User: My target is a calcineurin-like phosphoesterase domain-containing protein: MKYFVTSDTHFLHQRVMEFDSCQKHRSQYDHNLDSMNAGIIAEWNSVVSPADTVFHLGDIACTNDKNINNLLPDILNMLNGHIILVRGNHDTRTTVRIMKEFYHEVVDYYELRHNKNLICMSHYQFAKWNRKHHGSVQLFGHAHGTTQQLFGRQLDVGWDVWGRLLPLEEAYRIAMSFAIDSGE
The starting design is a 63-residue minibinder: DDEAFVRGFSFDGDLDDLTDDDVKVFKDANGNPNFVLVKYDGEYYLYAYDEDDKSYYLVAVFR

Folding the sequences together gives this model.
Amino acid sequence: MKYFVTSDTHFLHQRVMEFDSCQKHRSQYDHNLDSMNAGIIAEWNSVVSPADTVFHLGDIACTNDKNINNLLPDILNMLNGHIILVRGNHDTRTTVRIMKEFYHEVVDYYELRHNKNLICMSHYQFAKWNRKHHGSVQLFGHAHGTTQQLFGRQLDVGWDVWGRLLPLEEAYRIAMSFAIDSGE
Amino acid sequence: DDEAFVRGFSFDGDLDDLTDDDVKVFKDANGNPNFVLVKYDGEYYLYAYDEDDKSYYLVAVFR
């Protein structure tokens, strides 16, 4: 069993392909929603096995379509692994209910012990986080790679930054390569 | 060696619906103190409960 981390897949979200910050990894879908959904699913399943766990740091799907009750389950049926969704600002009550019907976990904040260290996971970039001055890591999303500054050992794991899920160990090592910010 | 859950919380509602001075209290699965979330001056302050001190300490600030 392996752990992966990602954020801001924005399944079902036509307009996300129009955002300047999202062109690097989404322009390939030529503004075709089905191509985007299928492309992200294919990349996800290329690394995630059914026994694996994915930390999704929020905004898993975004749509005003009333047919979300059919559309989102179809996507979830095609994704490998168990999802721990750390909820973002677009993860509505309907999305949360559907995720739970698929036996996925939904939280708003998650602390994970890894290599005798702490990984703090949230949709949002934190200015302070638990044990920051002791070298703990914060993983986040939301900004689609547009964050102006880092406040220490933290990493944007969003789809628009990487175009793929990161193995948790890889995300951890990247964040650990940054200096500890003592500005607290 | 293995990854282990330490703590977390779930919010029944939307963070964007909170207004300044809102306070939300979260209990763990056993009903014990876990977190408090405060919105103040446009920012969110997250406090975690310390069992040893029987008090809350600040663990996150975000917008």
How does it sit?

Model: Its first strand pairs, backbone to backbone, with the target strand running from Asp108 to Arg113. Its fifth strand hydrogen-bonds to target Ala127 and Asn130, and sets binder Phe62 against target Tyr124 and Phe126. These structures and all binding effects are computed, not measured.

User: Compare each mutant with the incumbent, the best design so far. What consequence do binder mutations glycine 8 to histidine, phenylalanine 9 to valine, aspartate 16 to serine and asparagine 34 to isoleucine have for binding?

Model: Predicted binding becomes much weaker, with no reliable pose. Of the replaced residues, only Phe9 has substantial contacts, with target Asp108 and Tyr109, but the mutations' effects cannot be separated.

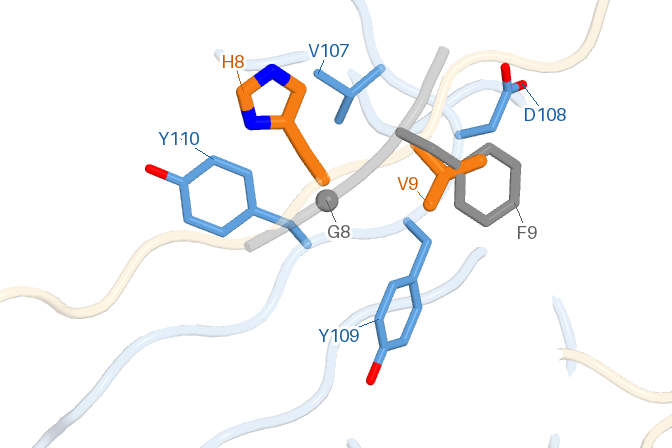
Phenylalanine 9 to valine and glycine 8 to histidine, old side chains gray and new orange, with target Val107 to Tyr110 in blue. Throughout, dashed lines are the polar contacts of just the one model drawn; a bond that most other predictions lack is treated as absent in the text.

User: Does phenylalanine 9 to isoleucine alone leave binding intact?

Model: No, it is predicted to impair binding severely, leaving no dependable placement. In this sequence, the binder may need the ring's packing against target Asp108 and Tyr109.

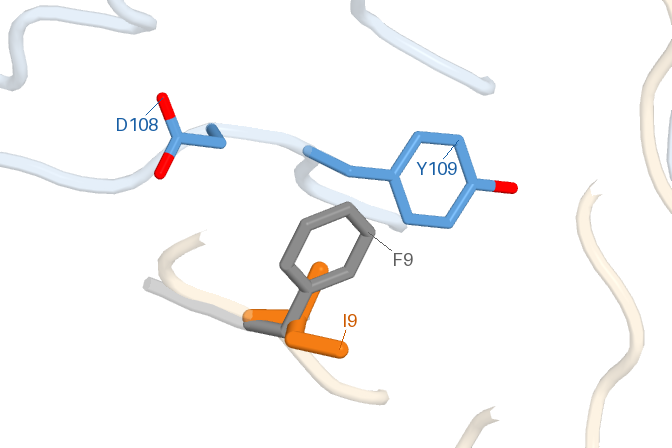
Phenylalanine 9 to isoleucine, with target Asp108 and Tyr109.

User: Say we engineer in glutamate 3 to aspartate, alanine 4 to glutamate, glycine 13 to phenylalanine and valine 59 to isoleucine. Gain, loss, or no real change?

Model: A predicted gain, making this the incumbent. Binder Asp3 adds packing against target His114, and binder Ile59 reaches target Tyr109, although binder Val6 leaves target Leu112. Positions 4 and 13 keep their backbone hydrogen bonds. The added packing may help, but this mutant singles out no mutation.

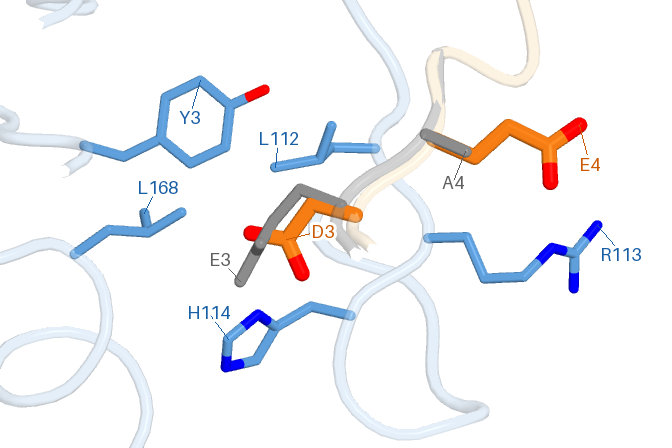
Glutamate 3 to aspartate and alanine 4 to glutamate, with target Tyr3, Leu112, Arg113 and His114.

User: Indicate whether phenylalanine 62 to serine raises, lowers, or preserves binding.

Model: It lowers predicted binding sharply, and the pose becomes uncertain. Small, polar serine probably cannot replace a ring lying against target Tyr124 and Phe126.

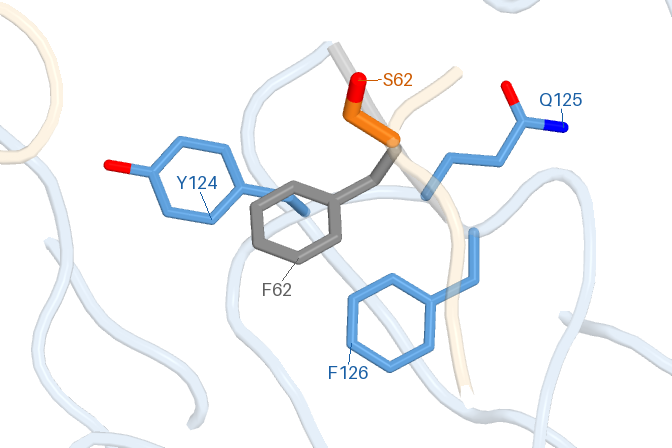
Phenylalanine 62 to serine, overlaid on the earlier pose, with target Tyr124 to Phe126.

User: What does reverting phenylalanine 13 to glycine do to binding?

Model: Predicted binding becomes weaker. Either residue's backbone bonds to target Arg87, yet binder Ile59 and Val61 lose their bonds to target Asn130 and Ala127. Phe13 therefore appears to contribute indirectly, perhaps by restraining a loop that glycine leaves flexible.

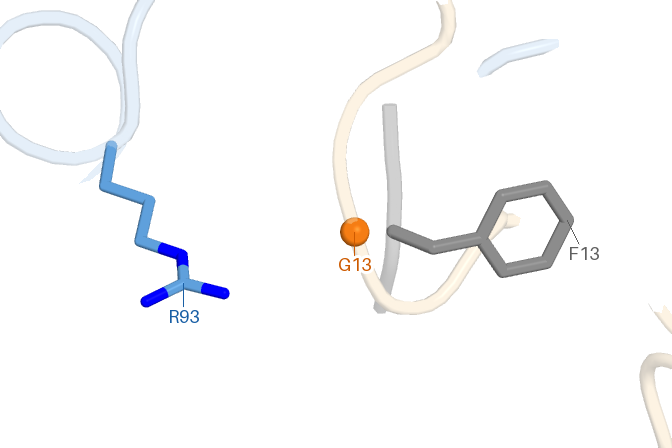
Phenylalanine 13 to glycine, with target Arg93.

User: Does phenylalanine 9 to isoleucine leave the current incumbent's binding intact?

Model: Yes, and predicted binding improves greatly, so this becomes the incumbent. Ile9 keeps the backbone bonds to target Asp108 and Tyr109 while packing only against the tyrosine. Binder Val6 regains target Leu112, and binder Arg7 gains target Tyr109. The same mutation fares badly in the starting design, so its value depends on the surrounding sequence.

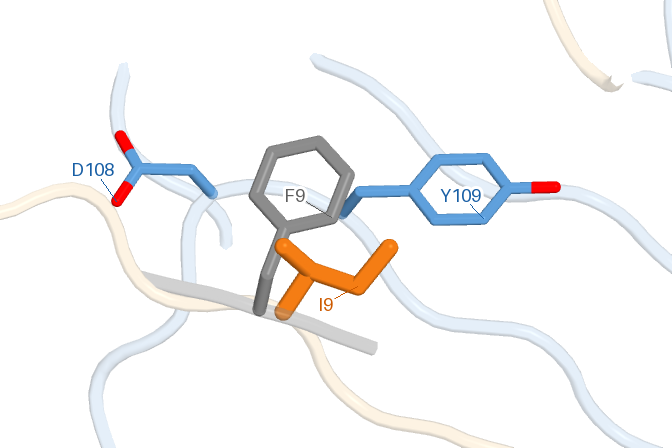
Phenylalanine 9 to isoleucine, with target Asp108 and Tyr109.

User: Say we introduce phenylalanine 5 to glutamine, arginine 7 to leucine, leucine 15 to threonine and valine 61 to tryptophan. Gain, loss, or neither?

Model: A large predicted loss, without a trustworthy pose. The original residues touch target Tyr110, Glu111, Tyr124 and Lys128, respectively. Lost hydrophobic packing, a lost salt bridge or tryptophan's bulk could each contribute.

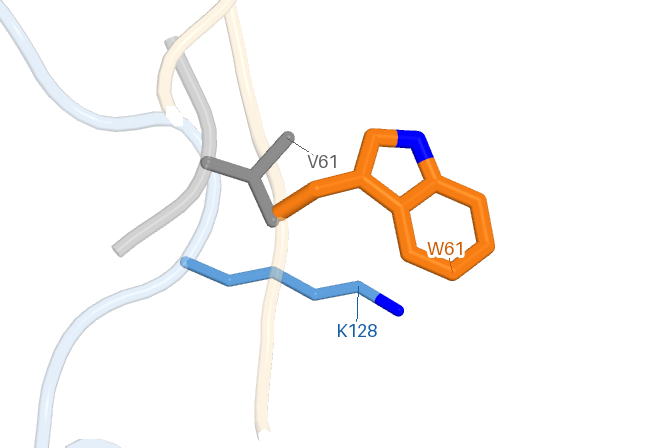
Valine 61 to tryptophan, overlaid on the earlier pose, with target Lys128.

User: Do valine 6 to isoleucine, isoleucine 59 to valine, alanine 60 to leucine and arginine 63 to phenylalanine raise, lower, or preserve binding?

Model: They lower predicted binding greatly. The binder shifts: its Leu60 meets target Asp108 and Tyr124, whereas alanine meets target Phe126. Its Val59 loses target Asn130, and its Ile6 loses target Leu112. New contacts elsewhere apparently fail to compensate.

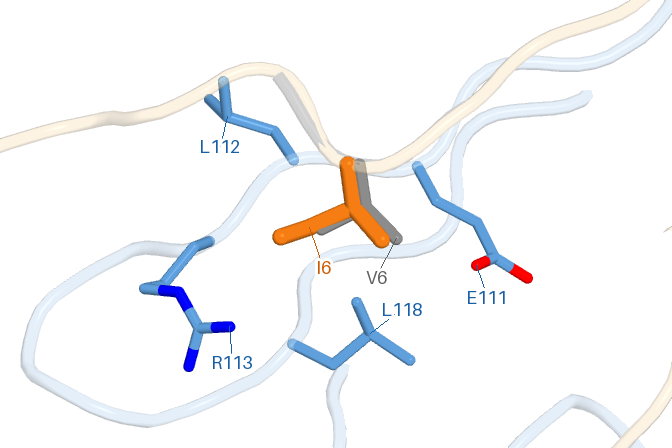
Valine 6 to isoleucine, with target Glu111, Leu112, Arg113 and Leu118.

User: What follows from aspartate 3 to tyrosine, glutamate 4 to arginine, phenylalanine 11 to lysine and aspartate 14 to glutamine?

Model: Predicted binding becomes much weaker. Binder Tyr3 gains contacts, but the salt bridges from positions 4 and 14 to target Arg113 and Arg87 disappear. Binder Arg4 now faces a like charge, which probably repels it, and binder Lys11 only grazes target Asp108, where phenylalanine packs.

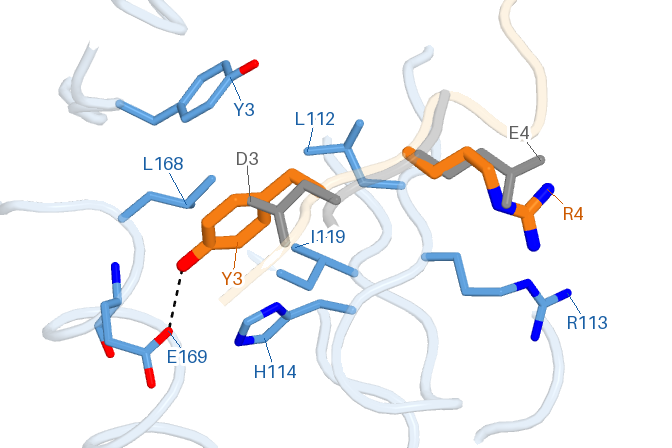
Aspartate 3 to tyrosine and glutamate 4 to arginine, with target Tyr3, Arg113, His114 and Glu169.

User: Does phenylalanine 62 to isoleucine leave binding intact?

Model: No, predicted binding suffers badly. The pose moves, and binder Ile62 loses target Tyr124 and Phe126. Together with serine's result, this suggests that the aromatic patch needs a broad ring, beyond mere hydrophobicity.

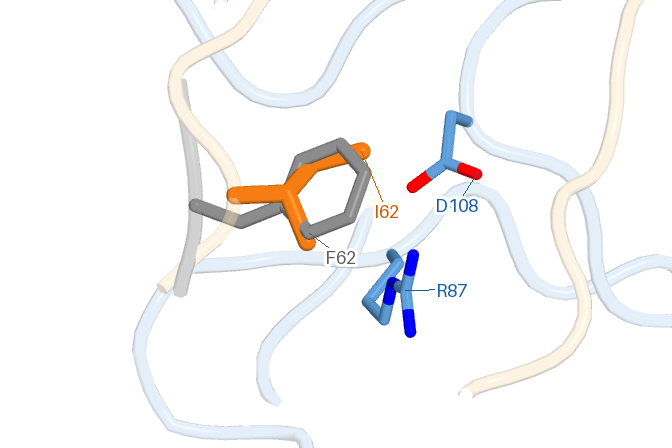
Phenylalanine 62 to isoleucine, the old binder overlaid on the new pose, with target Arg87 and Asp108.

User: Say we make glutamate 4 to aspartate, valine 6 to aspartate, aspartate 14 to alanine and isoleucine 59 to tyrosine. Gain, loss, or neither?

Model: A heavy predicted loss, with no settled pose. Binder Val6 nestles against target Leu112 and Leu118, where a charge is probably costly. Losing the salt bridge to target Arg87 or crowding target Tyr109 could also matter.

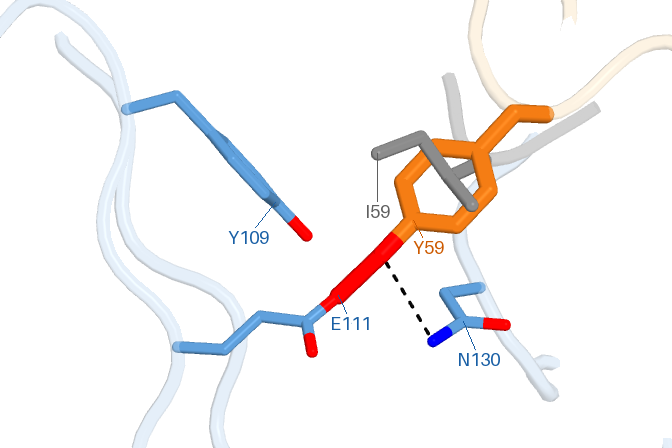
Isoleucine 59 to tyrosine, with target Tyr109, Glu111 and Asn130.

User: Indicate whether glycine 8 to alanine raises, lowers, or preserves binding.

Model: It raises predicted binding, and Ala8 joins the incumbent. Its methyl group rests against target Val107 and Tyr110, which glycine only brushes. Filling that space, and perhaps steadying the strand, seems to outweigh the lost contacts of binder Val6 with target Leu118 and binder Leu46 with target Tyr109.

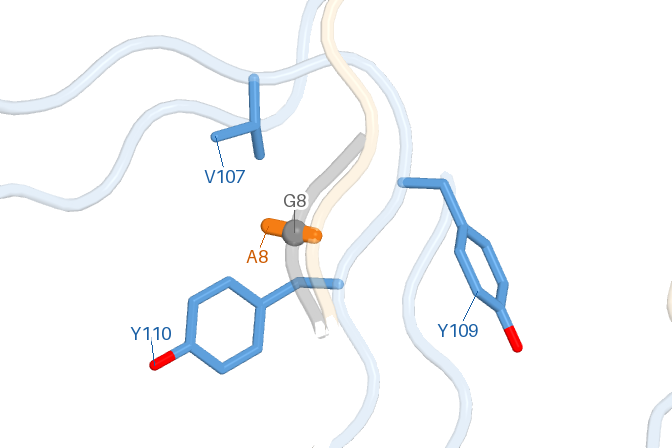
Glycine 8 to alanine, with target Val107, Tyr109 and Tyr110.

User: What consequence do alanine 8 to methionine, phenylalanine 11 to lysine, isoleucine 59 to threonine and valine 61 to glutamine have?

Model: Predicted binding becomes far weaker, and placement is unreliable. Methionine may overfill alanine's space, while the other mutations put polar groups where hydrophobic ones meet target Asp108, Tyr109 and Lys128.

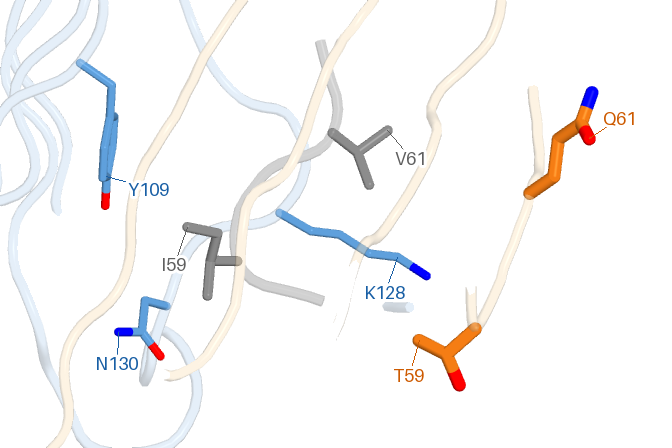
Isoleucine 59 to threonine and valine 61 to glutamine, overlaid on the earlier pose, with target Tyr109, Lys128 and Asn130.

User: Do glutamate 4 to serine, alanine 8 to glycine, phenylalanine 11 to asparagine and valine 61 to arginine leave binding intact?

Model: No, predicted binding falls steeply, with no convincing pose. The helpful methyl at position 8 goes, as does the ring against target Asp108, and binder Arg61 might repel target Lys128.

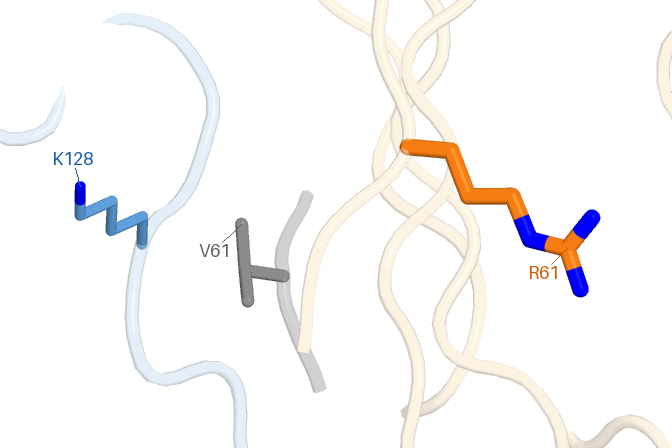
Valine 61 to arginine, overlaid on the earlier pose, with target Lys128.

User: Say we engineer in isoleucine 9 to arginine. Gain, loss, or no real change?

Model: A large predicted loss, leaving the pose unresolved. A long, charged side chain probably cannot reproduce isoleucine's compact packing against target Tyr109.

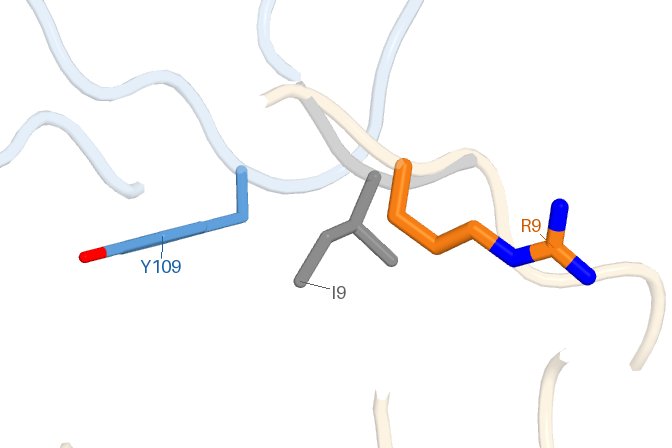
Isoleucine 9 to arginine, with target Tyr109.

User: Do aspartate 1 to tryptophan, valine 6 to lysine, arginine 7 to asparagine and phenylalanine 11 to arginine raise, lower, or preserve binding?

Model: They lower predicted binding drastically, and no credible pose emerges. Positive charges replace hydrophobic groups that meet target Leu112, Arg113 and Asp108, and the salt bridge to target Glu111 is removed. Any of these might contribute.

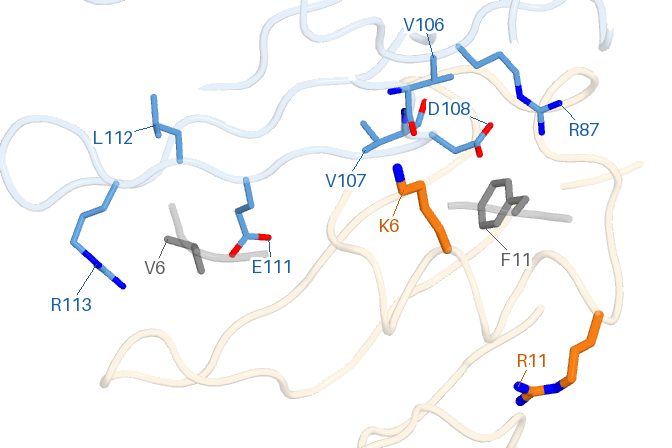
Phenylalanine 11 to arginine and valine 6 to lysine, overlaid on the earlier pose, with target Arg87, Asp108, Glu111 and Arg113.

User: What does isoleucine 59 to glutamate do to binding?

Model: Predicted binding becomes much weaker. Binder Glu59 trades packing against target Tyr109 for a hydrogen bond, loses the backbone bond to target Asn130, and sits near target Glu111, which likely repels it.

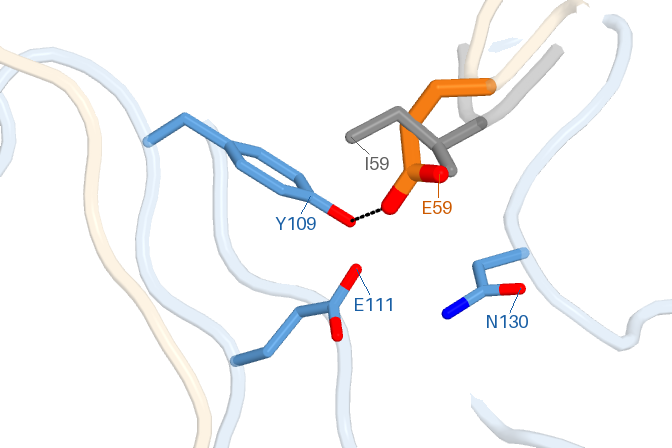
Isoleucine 59 to glutamate, with target Tyr109, Glu111 and Asn130.

User: Do aspartate 3 to asparagine, arginine 7 to methionine, aspartate 16 to histidine and valine 61 to methionine leave binding intact?

Model: Yes, predicted binding is essentially untouched, and the incumbent stays. Binder Asn3 and Met61 keep their predecessors' contacts, and His16 remains peripheral. Binder Met7 still lies against target Tyr109 and Glu111, suggesting that the salt bridge is dispensable, unless new bonds from binder Asp2 to target Asn115 compensate.

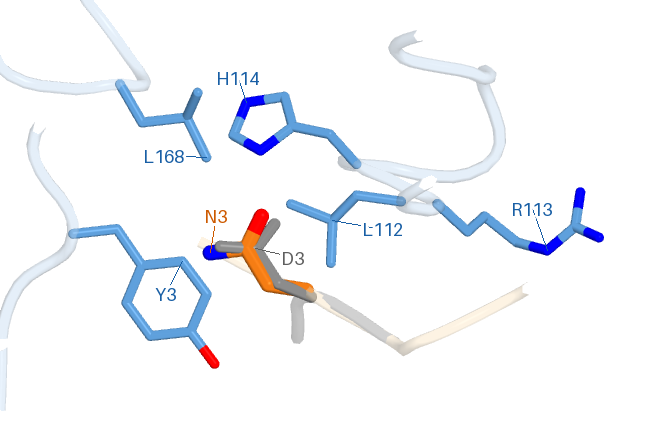
Aspartate 3 to asparagine, with target Tyr3, Leu112 and His114.

User: Which design is best overall, and what does this target want?

Model: The best, predicted to bind far better than the start, is: DDDEFVRAISFDFDLDDLTDDDVKVFKDANGNPNFVLVKYDGEYYLYAYDEDDKSYYLIAVFR
It carries forward Asp3, Glu4, Ala8, Ile9, Phe13 and Ile59, and its interface is modelled with confidence.

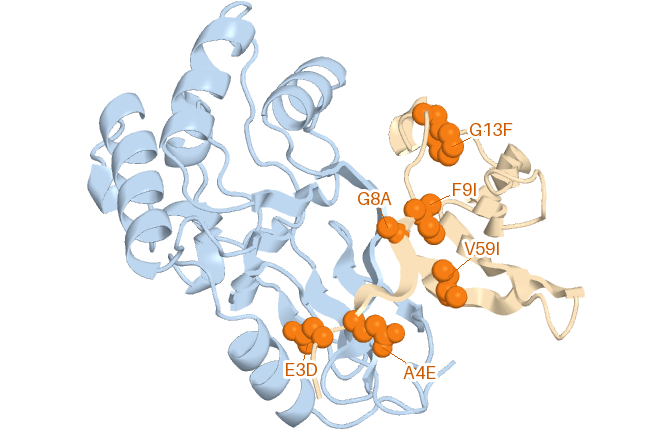
The final complex, target pale blue and binder pale orange, with side chains that differ from the start as orange spheres.

Model: The predictions favor two stretches of backbone pairing: binder positions 4 to 9 along target Asp108 to Arg113, and binder positions 59 to 61 along target Ala127 to Asn130.

On the first, they favor alanine at 8 against target Val107 and Tyr110, and isoleucine at 9 against target Tyr109, the latter only after the changes at 3, 4, 13 and 59. On the second, they favor hydrophobic isoleucine at 59, followed by aromatic phenylalanine at 62 against target Tyr124 and Phe126. In the binder's loop, phenylalanine beats glycine at 13.

Evidence from combined mutations is less certain, but supports hydrophobic residues at binder positions 5, 6 and 11, and acids at 4 and 14 facing target arginines. Positions 3, 7 and 61 allow some variation.

The predictions disfavor removing the ring at 62, placing charge at 9 or 59, and setting like charges face to face.